The starting design is a 120-residue nanobody that sits against a largely helical surface of its target, a YlbF family regulator from Oscillospiraceae.

Target: MEIIELTRELGRTIQEDPRYKTLRETSAACDKDEELQKMIGDFNLTRMNLSNMMNDPDQDQKKMQELNEQLTSVYEKVMQNEHMAAYNNANQELDLLLKRIKAILDQCAAGANPDTADYEENCTHNCSTCGGCH

Starting nanobody: QVQLQESGGGLVQPGGSLRLSCAASGSIDVILGMGWYRQTPGNQRELVATINYDGNKKYADSLKGRFTISRENAENTVYLQMNSLKPEDTAIYYCKYFIWVLPSGVNNYWGQGTQVTVSS

Predicted structure:
């Protein structure tokens, strides 16, 4: 089997994985939560207003503080929403899987034994000793 | 907390091209915008280009058409493509990130600067 064909089969297997399916289900639940969608809209509007201050050479400190407080308040409400929390957890689980796959592939390309190459949880910022961790 | 890694500067002949990059890492909750500024001796930093979180771009009027800002969202990286470089483009180029980080709130973060020199 060619390397690219095998990689496509991996992609299909990822889409059958419970982590992927849970992410899709929790995303759909977020989309149907009208209160959450309103809060996300408020967050994005406040984010836009705050972002527009980036180009102001004399950033109004009082205005910036007001927008910062608004952004923080809405962010906390969004993160406390049960559907958003489930989505964030699902996203984190899938991300961990993808990091593991990438680590195995990177290590194999560097000469590691495919049967033992794996992501190491104790790997820190010094990736030269961890076989390309991340 | 937030670390910026700039690269891509150097010496180039007039008419040449350079691509600057600036990657952000560390404790980043919300990126509001990214940009590039430059400074010549005896002058204040001046805007070169910015890109907001939603992709909207702004350029200094005198640089429009020669410089292009872009970003890579998955890697928190901003780029500046500089074409048709002139000796007057010689400056220290600084990346800037406008970031909201809990609990400190919104702040500007600046890179260390990278020298661009356009000389024959």
């Amino acid at each position: 089997m060619e390397i690219i064909e095998l990689t496509r089969e991996l992609g299909r297997t990822i889409q059958e994985d419970p982590r992927y399916k849970t992410l899709r289900e929790t995303s759909a639940a977020c989309d149907k939560d009208e209160e959450l969608q309103k809060m996300i809209g408020d967050f994005n509007l406040t984010r836009m207003n705050l972002s527009n201050m980036m180009n102001d050479p004399d950033q109004d400190q009082k205005k910036m503080q007001e927008l910062n407080e608004q952004l923080t308040s809405v962010y906390e409400k969004v993160m406390q929403n049960e559907h958003m929390a489930a989505y964030n957890n699902a996203n984190q689980e899938l991300d961990l899987l993808l990091k593991r796959i990438k680590a195995i592939l990177d290590q194999c390309a560097a000469g590691a034994n495919p049967d033992t190459a794996d992501y190491e949880e104790n790997c820190t910022h010094n990736c030269s000793t961890c076989g390309g961790c991340h | 907390q937030v670390q910026l890694q700039e690269s891509g500067g150097g010496l180039v002949q007039p008419g040449g091209s350079l691509r600057l990059s600036c990657a952000a890492s560390g404790s980043i909750d919300v990126i509001l915008g990214m940009g590039w500024y430059r400074q010549t001796p005896g002058n204040q930093r001046e805007l070169v280009a910015t890109i907001n979180y939603d992709g909207n771009k702004k350029y200094a009027d005198s640089l429009k058409g020669r410089f292009t800002i872009s970003r890579e969202n998955a890697e928190n990286t901003v780029y500046l493509q500089m074409n048709s470089l002139k000796p007057e483009d010689t400056a220290i180029y600084y990346c800037k990130y406008f970031i909201w980080v809990l609990p400190s709130g919104v702040n500007n973060y600046w890179g260390q600067g990278t020298q661009v020199t356009v000389s024959s």

Numbering is sequential along each chain, with no antibody scheme. The nanobody's CDR1 and CDR2 loops lie along the target's Phe43 to Asn55, while CDR3 reaches from target Met54 across to Tyr75. All structures and changes in binding here are predicted, not measured.

## Variant 1

Is L32F with N52D and L102Y an upgrade for binding? No, it is predicted to be a large downgrade.

In the starting design, Leu32 rests against target Arg47, Leu50 and Ser51, binder Asn52 hydrogen-bonds to that serine, and Leu102 lies on target Tyr75. The variant cannot be placed reliably. A bulky phenylalanine may crowd the helix, but no substitution is isolated.

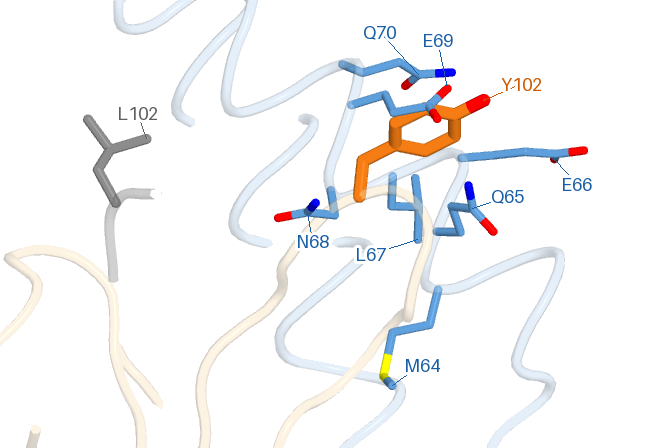
L102Y, overlaid on the earlier pose near target Met64 to Gln70, with the old side chain gray, the new one orange and target residues blue. Dashes in these pictures mark polar contacts in a single prediction; a bond that most other predictions lack is treated as absent in the text.

## Variant 2

How would you characterise the binding outcome of N52T, Y53W and W100P? Predicted binding is severely impaired.

No dependable pose emerges. The CDR2 substitutions alter residues that hydrogen-bond to target Ser51 and Asn44. In CDR3, Trp100 covers target Leu71, Thr72 and Tyr75 and hydrogen-bonds to Asn68 and Thr72. Proline offers neither the broad ring nor its hydrogen-bond donor, making it a plausible culprit.

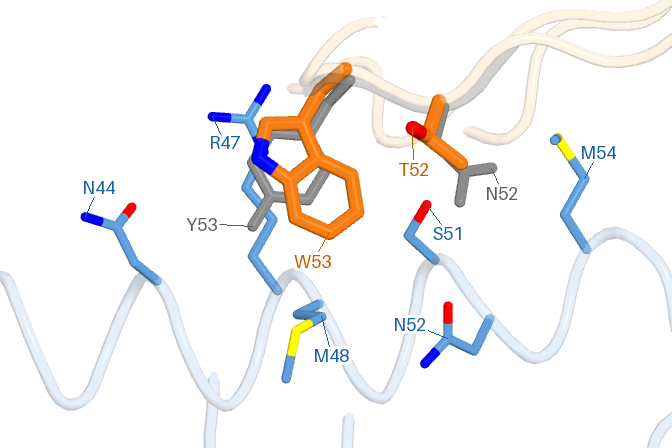
Y53W and N52T, overlaid on the earlier pose near target Asn44, Arg47, Met48 and Ser51.

## Variant 3

What happens to binding if we go with L32A and K58R? It is predicted to weaken.

Alanine removes most of the CDR1 side chain that meets target Arg47, Leu50 and Ser51, while arginine enlarges the CDR2 residue beside target Asn55. Lost hydrophobic contact could be responsible, but the pose is too uncertain to tell.

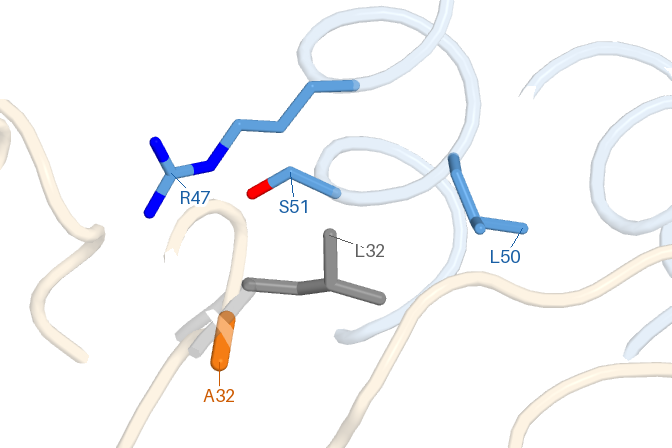
L32A, overlaid on the earlier pose beside target Arg47, Leu50 and Ser51.

## Variant 4

Are T50Y, W100F and V106I an upgrade over the current lead? No, the prediction is a downgrade.

Tyrosine adds bulk where CDR2's Thr50 meets target Met54 and Asn55, and isoleucine enlarges Val106, which contacts target Leu50 and Met64. Phenylalanine keeps position 100 aromatic but lacks tryptophan's hydrogen-bonding nitrogen. Without a trustworthy pose, these effects cannot be separated.

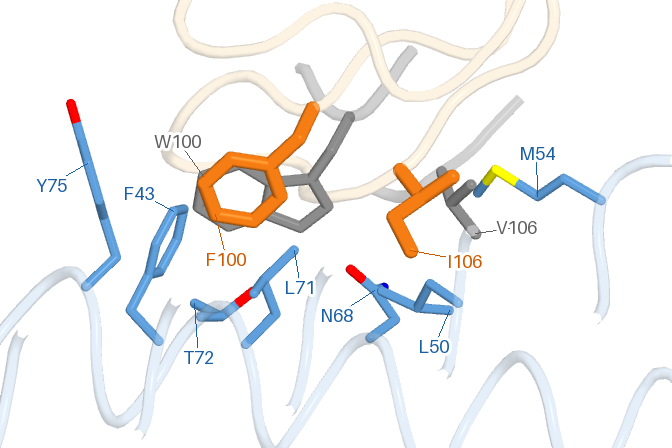
W100F and V106I with target Leu50, Met54, Asn68, Leu71, Thr72 and Tyr75.

## Variant 5

How does binding fare with N52F and Y53L? It is impaired in the prediction.

Binder Asn52 hydrogen-bonds to target Ser51, and Tyr53 bonds to target Asn44's backbone while lying across Arg47, Met48 and Ser51. Neither new side chain can form such bonds, which may matter, although the variant's placement is unresolved.

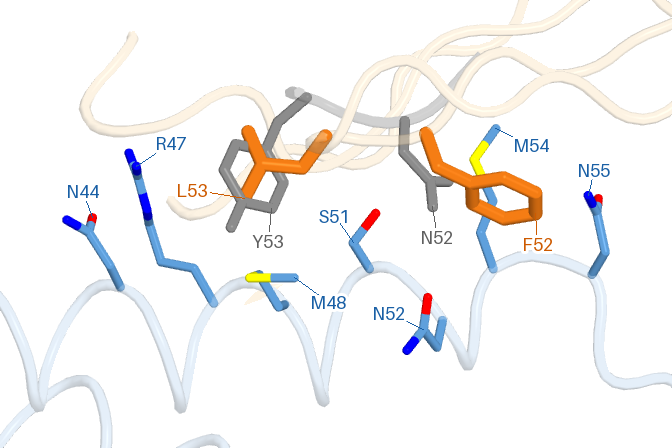
Y53L and N52F with target Asn44, Arg47, Met48 and Ser51.

## Variant 6

What happens with D29N, I31V and Y53W? Predicted binding is roughly unchanged, so the starting design remains the current lead.

In CDR1, position 29 still only grazes target Tyr75, and Val31 keeps the backbone hydrogen bond to target Arg47. Trp53 rests on target Asn44 and Arg47, trading tyrosine's bond to Asn44 for one to Ser51. This surface appears to accept either ring.

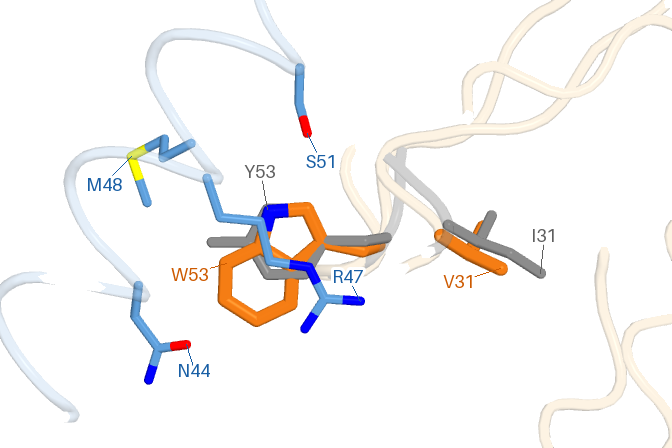
Y53W and I31V with target Asn44, Arg47, Met48 and Ser51.

## Variant 7

Is the combination of I31F, G33Q and I51P an upgrade? No, it is a steep predicted downgrade.

No credible pose is found. Ile31 bonds to target Arg47 through its backbone, while Gly33 and Ile51 only brush target Met54. Enlarging a glycine or introducing proline could distort the loops, even where direct contact is slight.

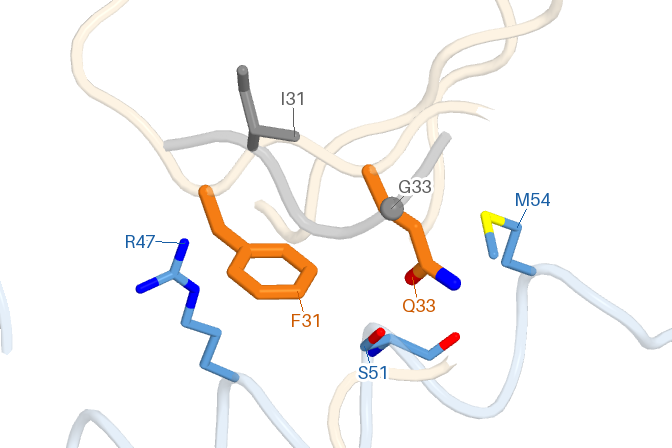
I31F and G33Q, overlaid on the earlier pose near target Arg47, Ser51 and Met54.

## Variant 8

How would you characterise Y53W together with L102Y? Predicted binding is improved, and both substitutions enter the current lead.

Trp53 lies against target Asn44 and Arg47, giving up tyrosine's hydrogen bond. Where Leu102 reached only target Tyr75, Tyr102 spans Thr72, Tyr75 and Glu76 and hydrogen-bonds to the glutamate. A ring tipped with a hydroxyl suits this mixed aromatic and acidic patch. It plausibly contributes, though it is not isolated and did not rescue variant 1.

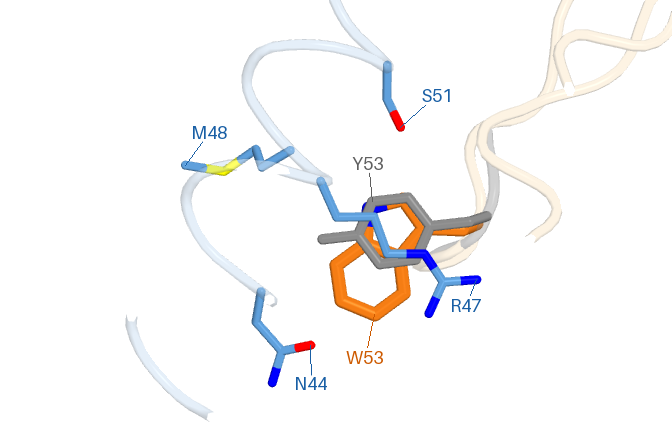
Y53W with target Asn44, Arg47, Met48 and Ser51.

## Variant 9

What happens to binding with I31Q and G105H? It is expected to get much weaker.

Glutamine puts a polar side chain at the position whose backbone bonds to target Arg47. Histidine replaces a CDR3 glycine that skims target Asn68. Either might unsettle its loop, but there is no reliable pose to check.

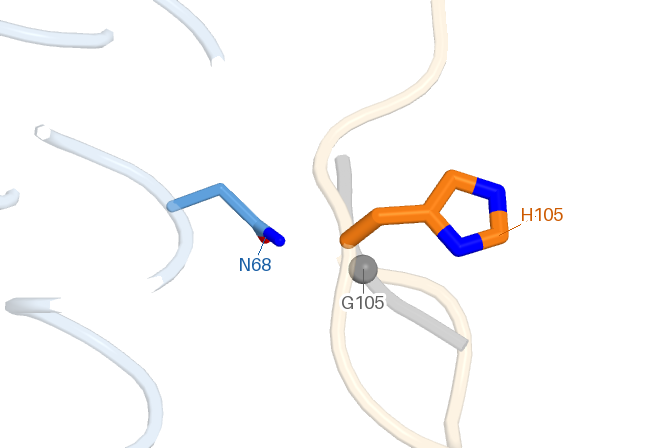
G105H, overlaid on the earlier pose beside target Asn68.

## Variant 10

Are V30I, W53Y and Y102L an upgrade over the current lead? No, they are a predicted downgrade.

This undoes variant 8 and alters CDR1. Tyr53 regains its bond to target Asn44, but Leu102 loses target Thr72 and Glu76. Ile30 keeps Val30's contact with target Phe43 but not Arg47, and Ile31's backbone bond to that arginine disappears. Losses in both CDR1 and CDR3 could explain the decline.

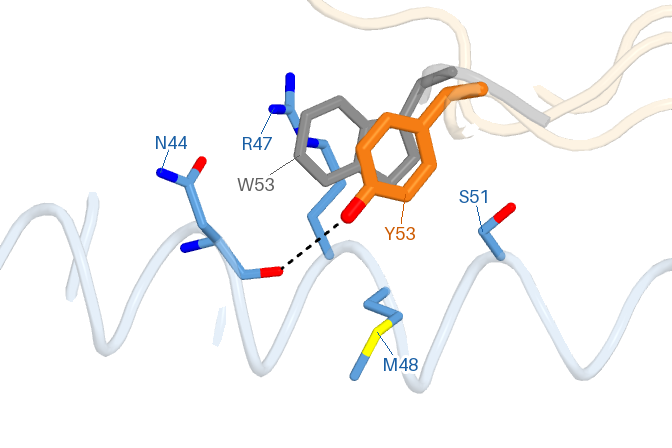
W53Y with target Asn44, Arg47, Met48 and Ser51.

## Variant 11

What is the binding outcome of G35F, W53E and K96H? Modelled binding is impaired.

Glu53 forms a salt bridge with target Arg47 and a backbone bond to Ser51, but gives up the ring's contact with Asn44. His96 loses lysine's contact with target Met54, and Phe35 only skirts Met54 and Asn55. Binder Ile31 and Leu32 also lose their hold on Arg47. The new charge pair apparently cannot offset all this.

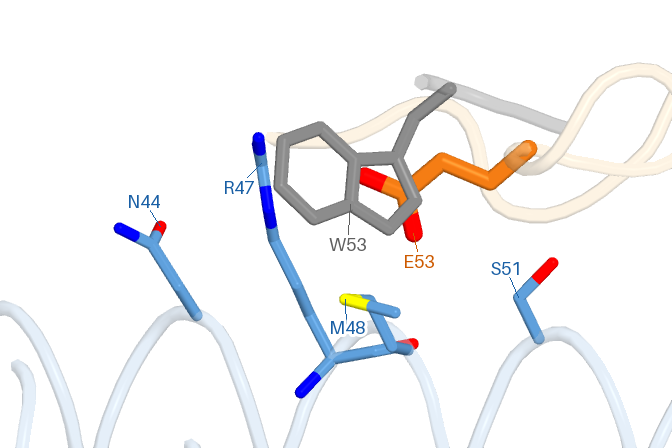
W53E with target Asn44, Arg47, Met48 and Ser51.

## Variant 12

What happens if we go with V30F, I31L and D54E? Predicted binding improves, and all three join the current lead.

Phe30 keeps valine's contacts with target Phe43 and Arg47 and extends to Tyr75, so its ring bridges aromatic residues on two helical stretches. Leu31 preserves the backbone bond to Arg47, and the longer Glu54 just reaches target Met48. Framework Tyr37 gains a bond to target Met54's backbone. The aromatic bridge is an attractive explanation, but it is not tested alone.

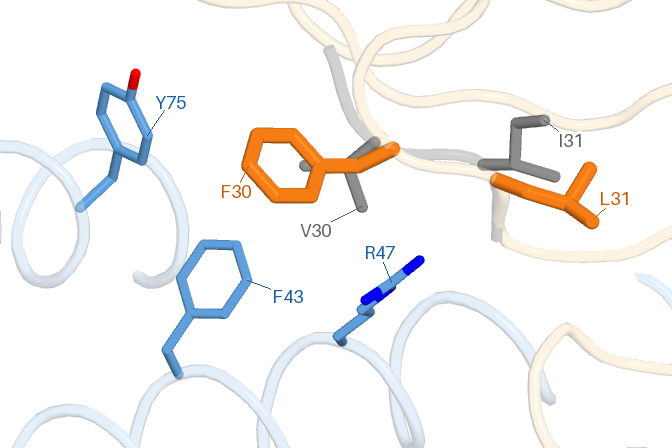
V30F and I31L with target Phe43, Arg47 and Tyr75.

## Variant 13

Are N52T, F98D and V101R an upgrade? No, the prediction is a sideways move, and they are not kept.

Thr52 settles against target Ser51, which asparagine only brushed. Asp98 keeps target Met54 but loses phenylalanine's contacts with Ser51 and Met64. Arg101, like valine, finds no lasting partner. Hydrogen bonds are gained by binder Trp53 and Lys58 and lost by Tyr37, so the changes may cancel.

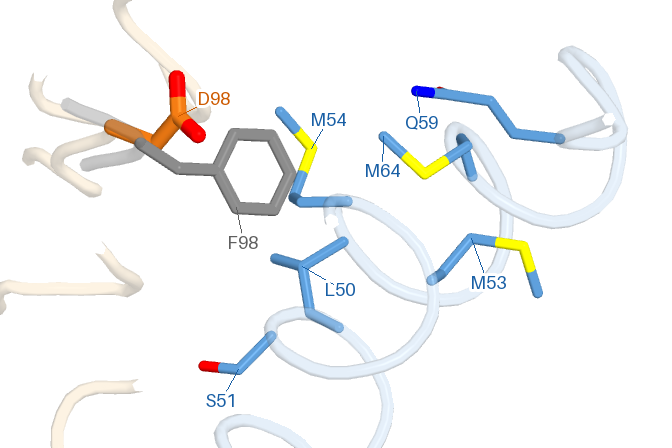
F98D with target Leu50, Ser51, Met54 and Met64.

## Variant 14

How would you characterise F30W, K96F and W100T? Predicted binding is greatly impaired.

The variant has no convincing pose. Tryptophan may overfill Phe30's place among target Phe43, Arg47 and Tyr75, and phenylalanine removes the charge beside target Met54. Threonine is too small to cover target Leu71, Thr72 and Tyr75. Every variant replacing Trp100 fares worse, though always with other substitutions present.

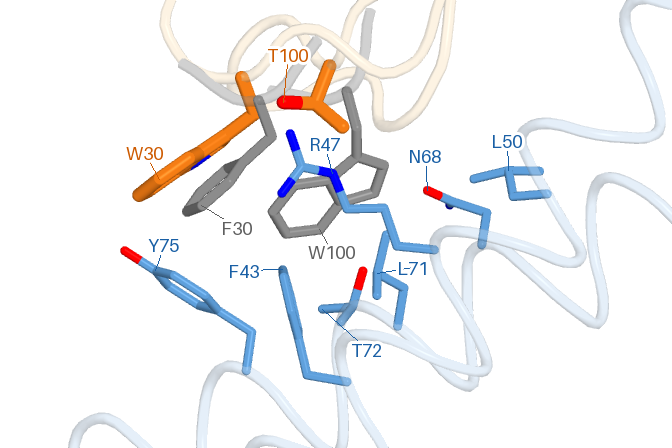
F30W and W100T, overlaid on the earlier pose near target Phe43, Arg47, Leu71 and Tyr75.

## Variant 15

What happens to binding with G35A, N52D and F98D? It improves in the prediction, and the current lead takes all three.

Ala35 grazes target Asn55 instead of Met54, Asp52 makes firmer contact with target Met48, and Asp98 again keeps only Met54. Binder Leu32 now reaches Met54, and Tyr37 shifts its hydrogen bond to Asn55, while Thr50 loses its own bond there. This rearrangement may help, but the contacts do not clearly explain the gain. Both aspartate substitutions appeared earlier in variants that did not improve, so context seems to matter.

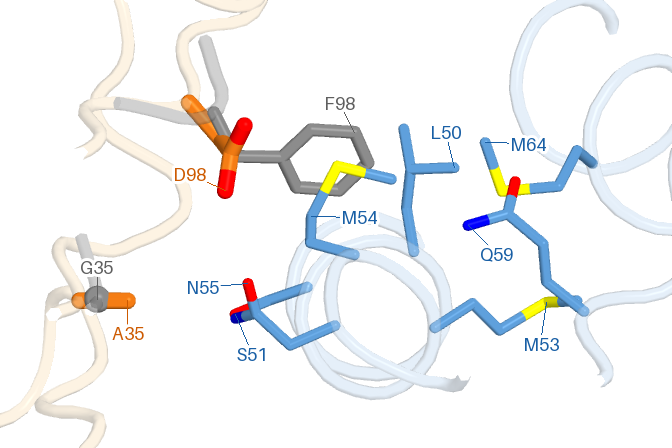
F98D and G35A with target Ser51, Met54, Asn55 and Met64.

## Variant 16

Is L31Y with G105Q an upgrade over the current lead? No, it is a large predicted downgrade.

Tyr31 keeps the backbone bond to target Arg47. Gln105 presses against target Asn68, which glycine only skimmed, and hydrogen-bonds to Thr72. However, binder Asp52 loses target Met48, and Trp100 loses target Phe43. These contacts hardly account for so large a drop; loop strain is one possibility.

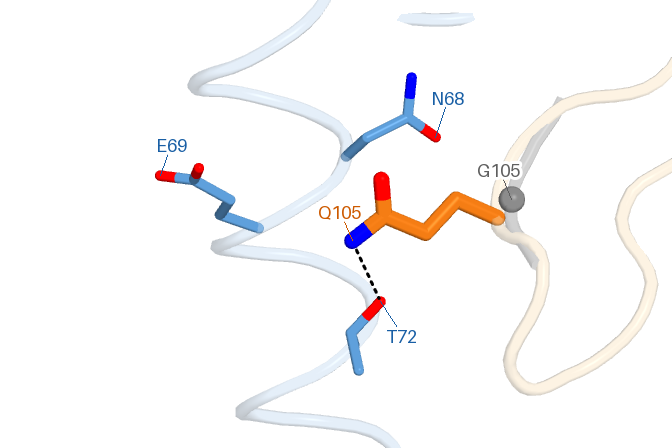
G105Q with target Asn68, Glu69 and Thr72.

## What this target wants

The best design overall is variant 15, carrying V30F, I31L, G35A, N52D, Y53W, D54E, F98D and L102Y. It is predicted to bind far better than the start, with moderate confidence in the modelled interface.

Final nanobody: QVQLQESGGGLVQPGGSLRLSCAASGSIDFLLGMAWYRQTPGNQRELVATIDWEGNKKYADSLKGRFTISRENAENTVYLQMNSLKPEDTAIYYCKYDIWVYPSGVNNYWGQGTQVTVSS

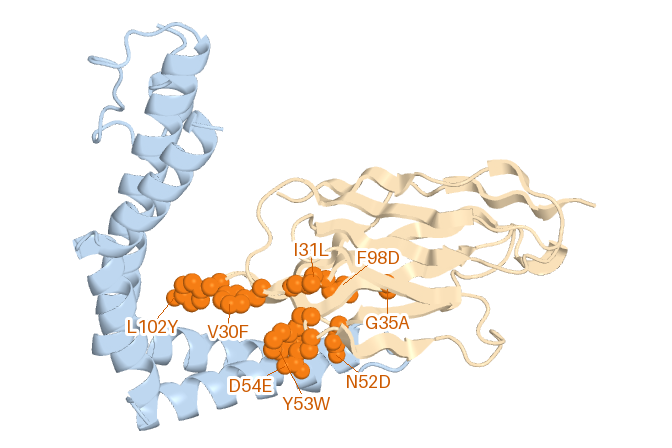
The whole final complex, with the target pale blue, the binder pale orange and side chains that differ from the start as orange spheres.

The predictions favor aromatic side chains around target Phe43 and Tyr75: binder Phe30 touching both, Trp100 also covering Leu71 and Thr72 and bonding to Asn68, and Tyr102 bonding to Glu76. They also favor a large ring at binder position 53, across target Asn44, Arg47 and Met48.

Along that stretch, they favor an aliphatic residue at binder position 31 and leucine at 32, whose backbones bond to target Arg47 and Ser51. Binder Leu32 and Val106 cover the hydrophobic target Leu50 and Met54, while polar Tyr37 and Lys96 bond to target Asn55. Acidic residues are accepted at binder positions 52, 54 and 98, without any clear charge pairing.

The predictions argue against replacing Trp100 or Lys96, resizing Leu32, introducing prolines, putting aromatic or polar residues at 31, and adding bulk at 33, 35 or 105. Since the substitutions always come in groups, each of these warnings is an inference.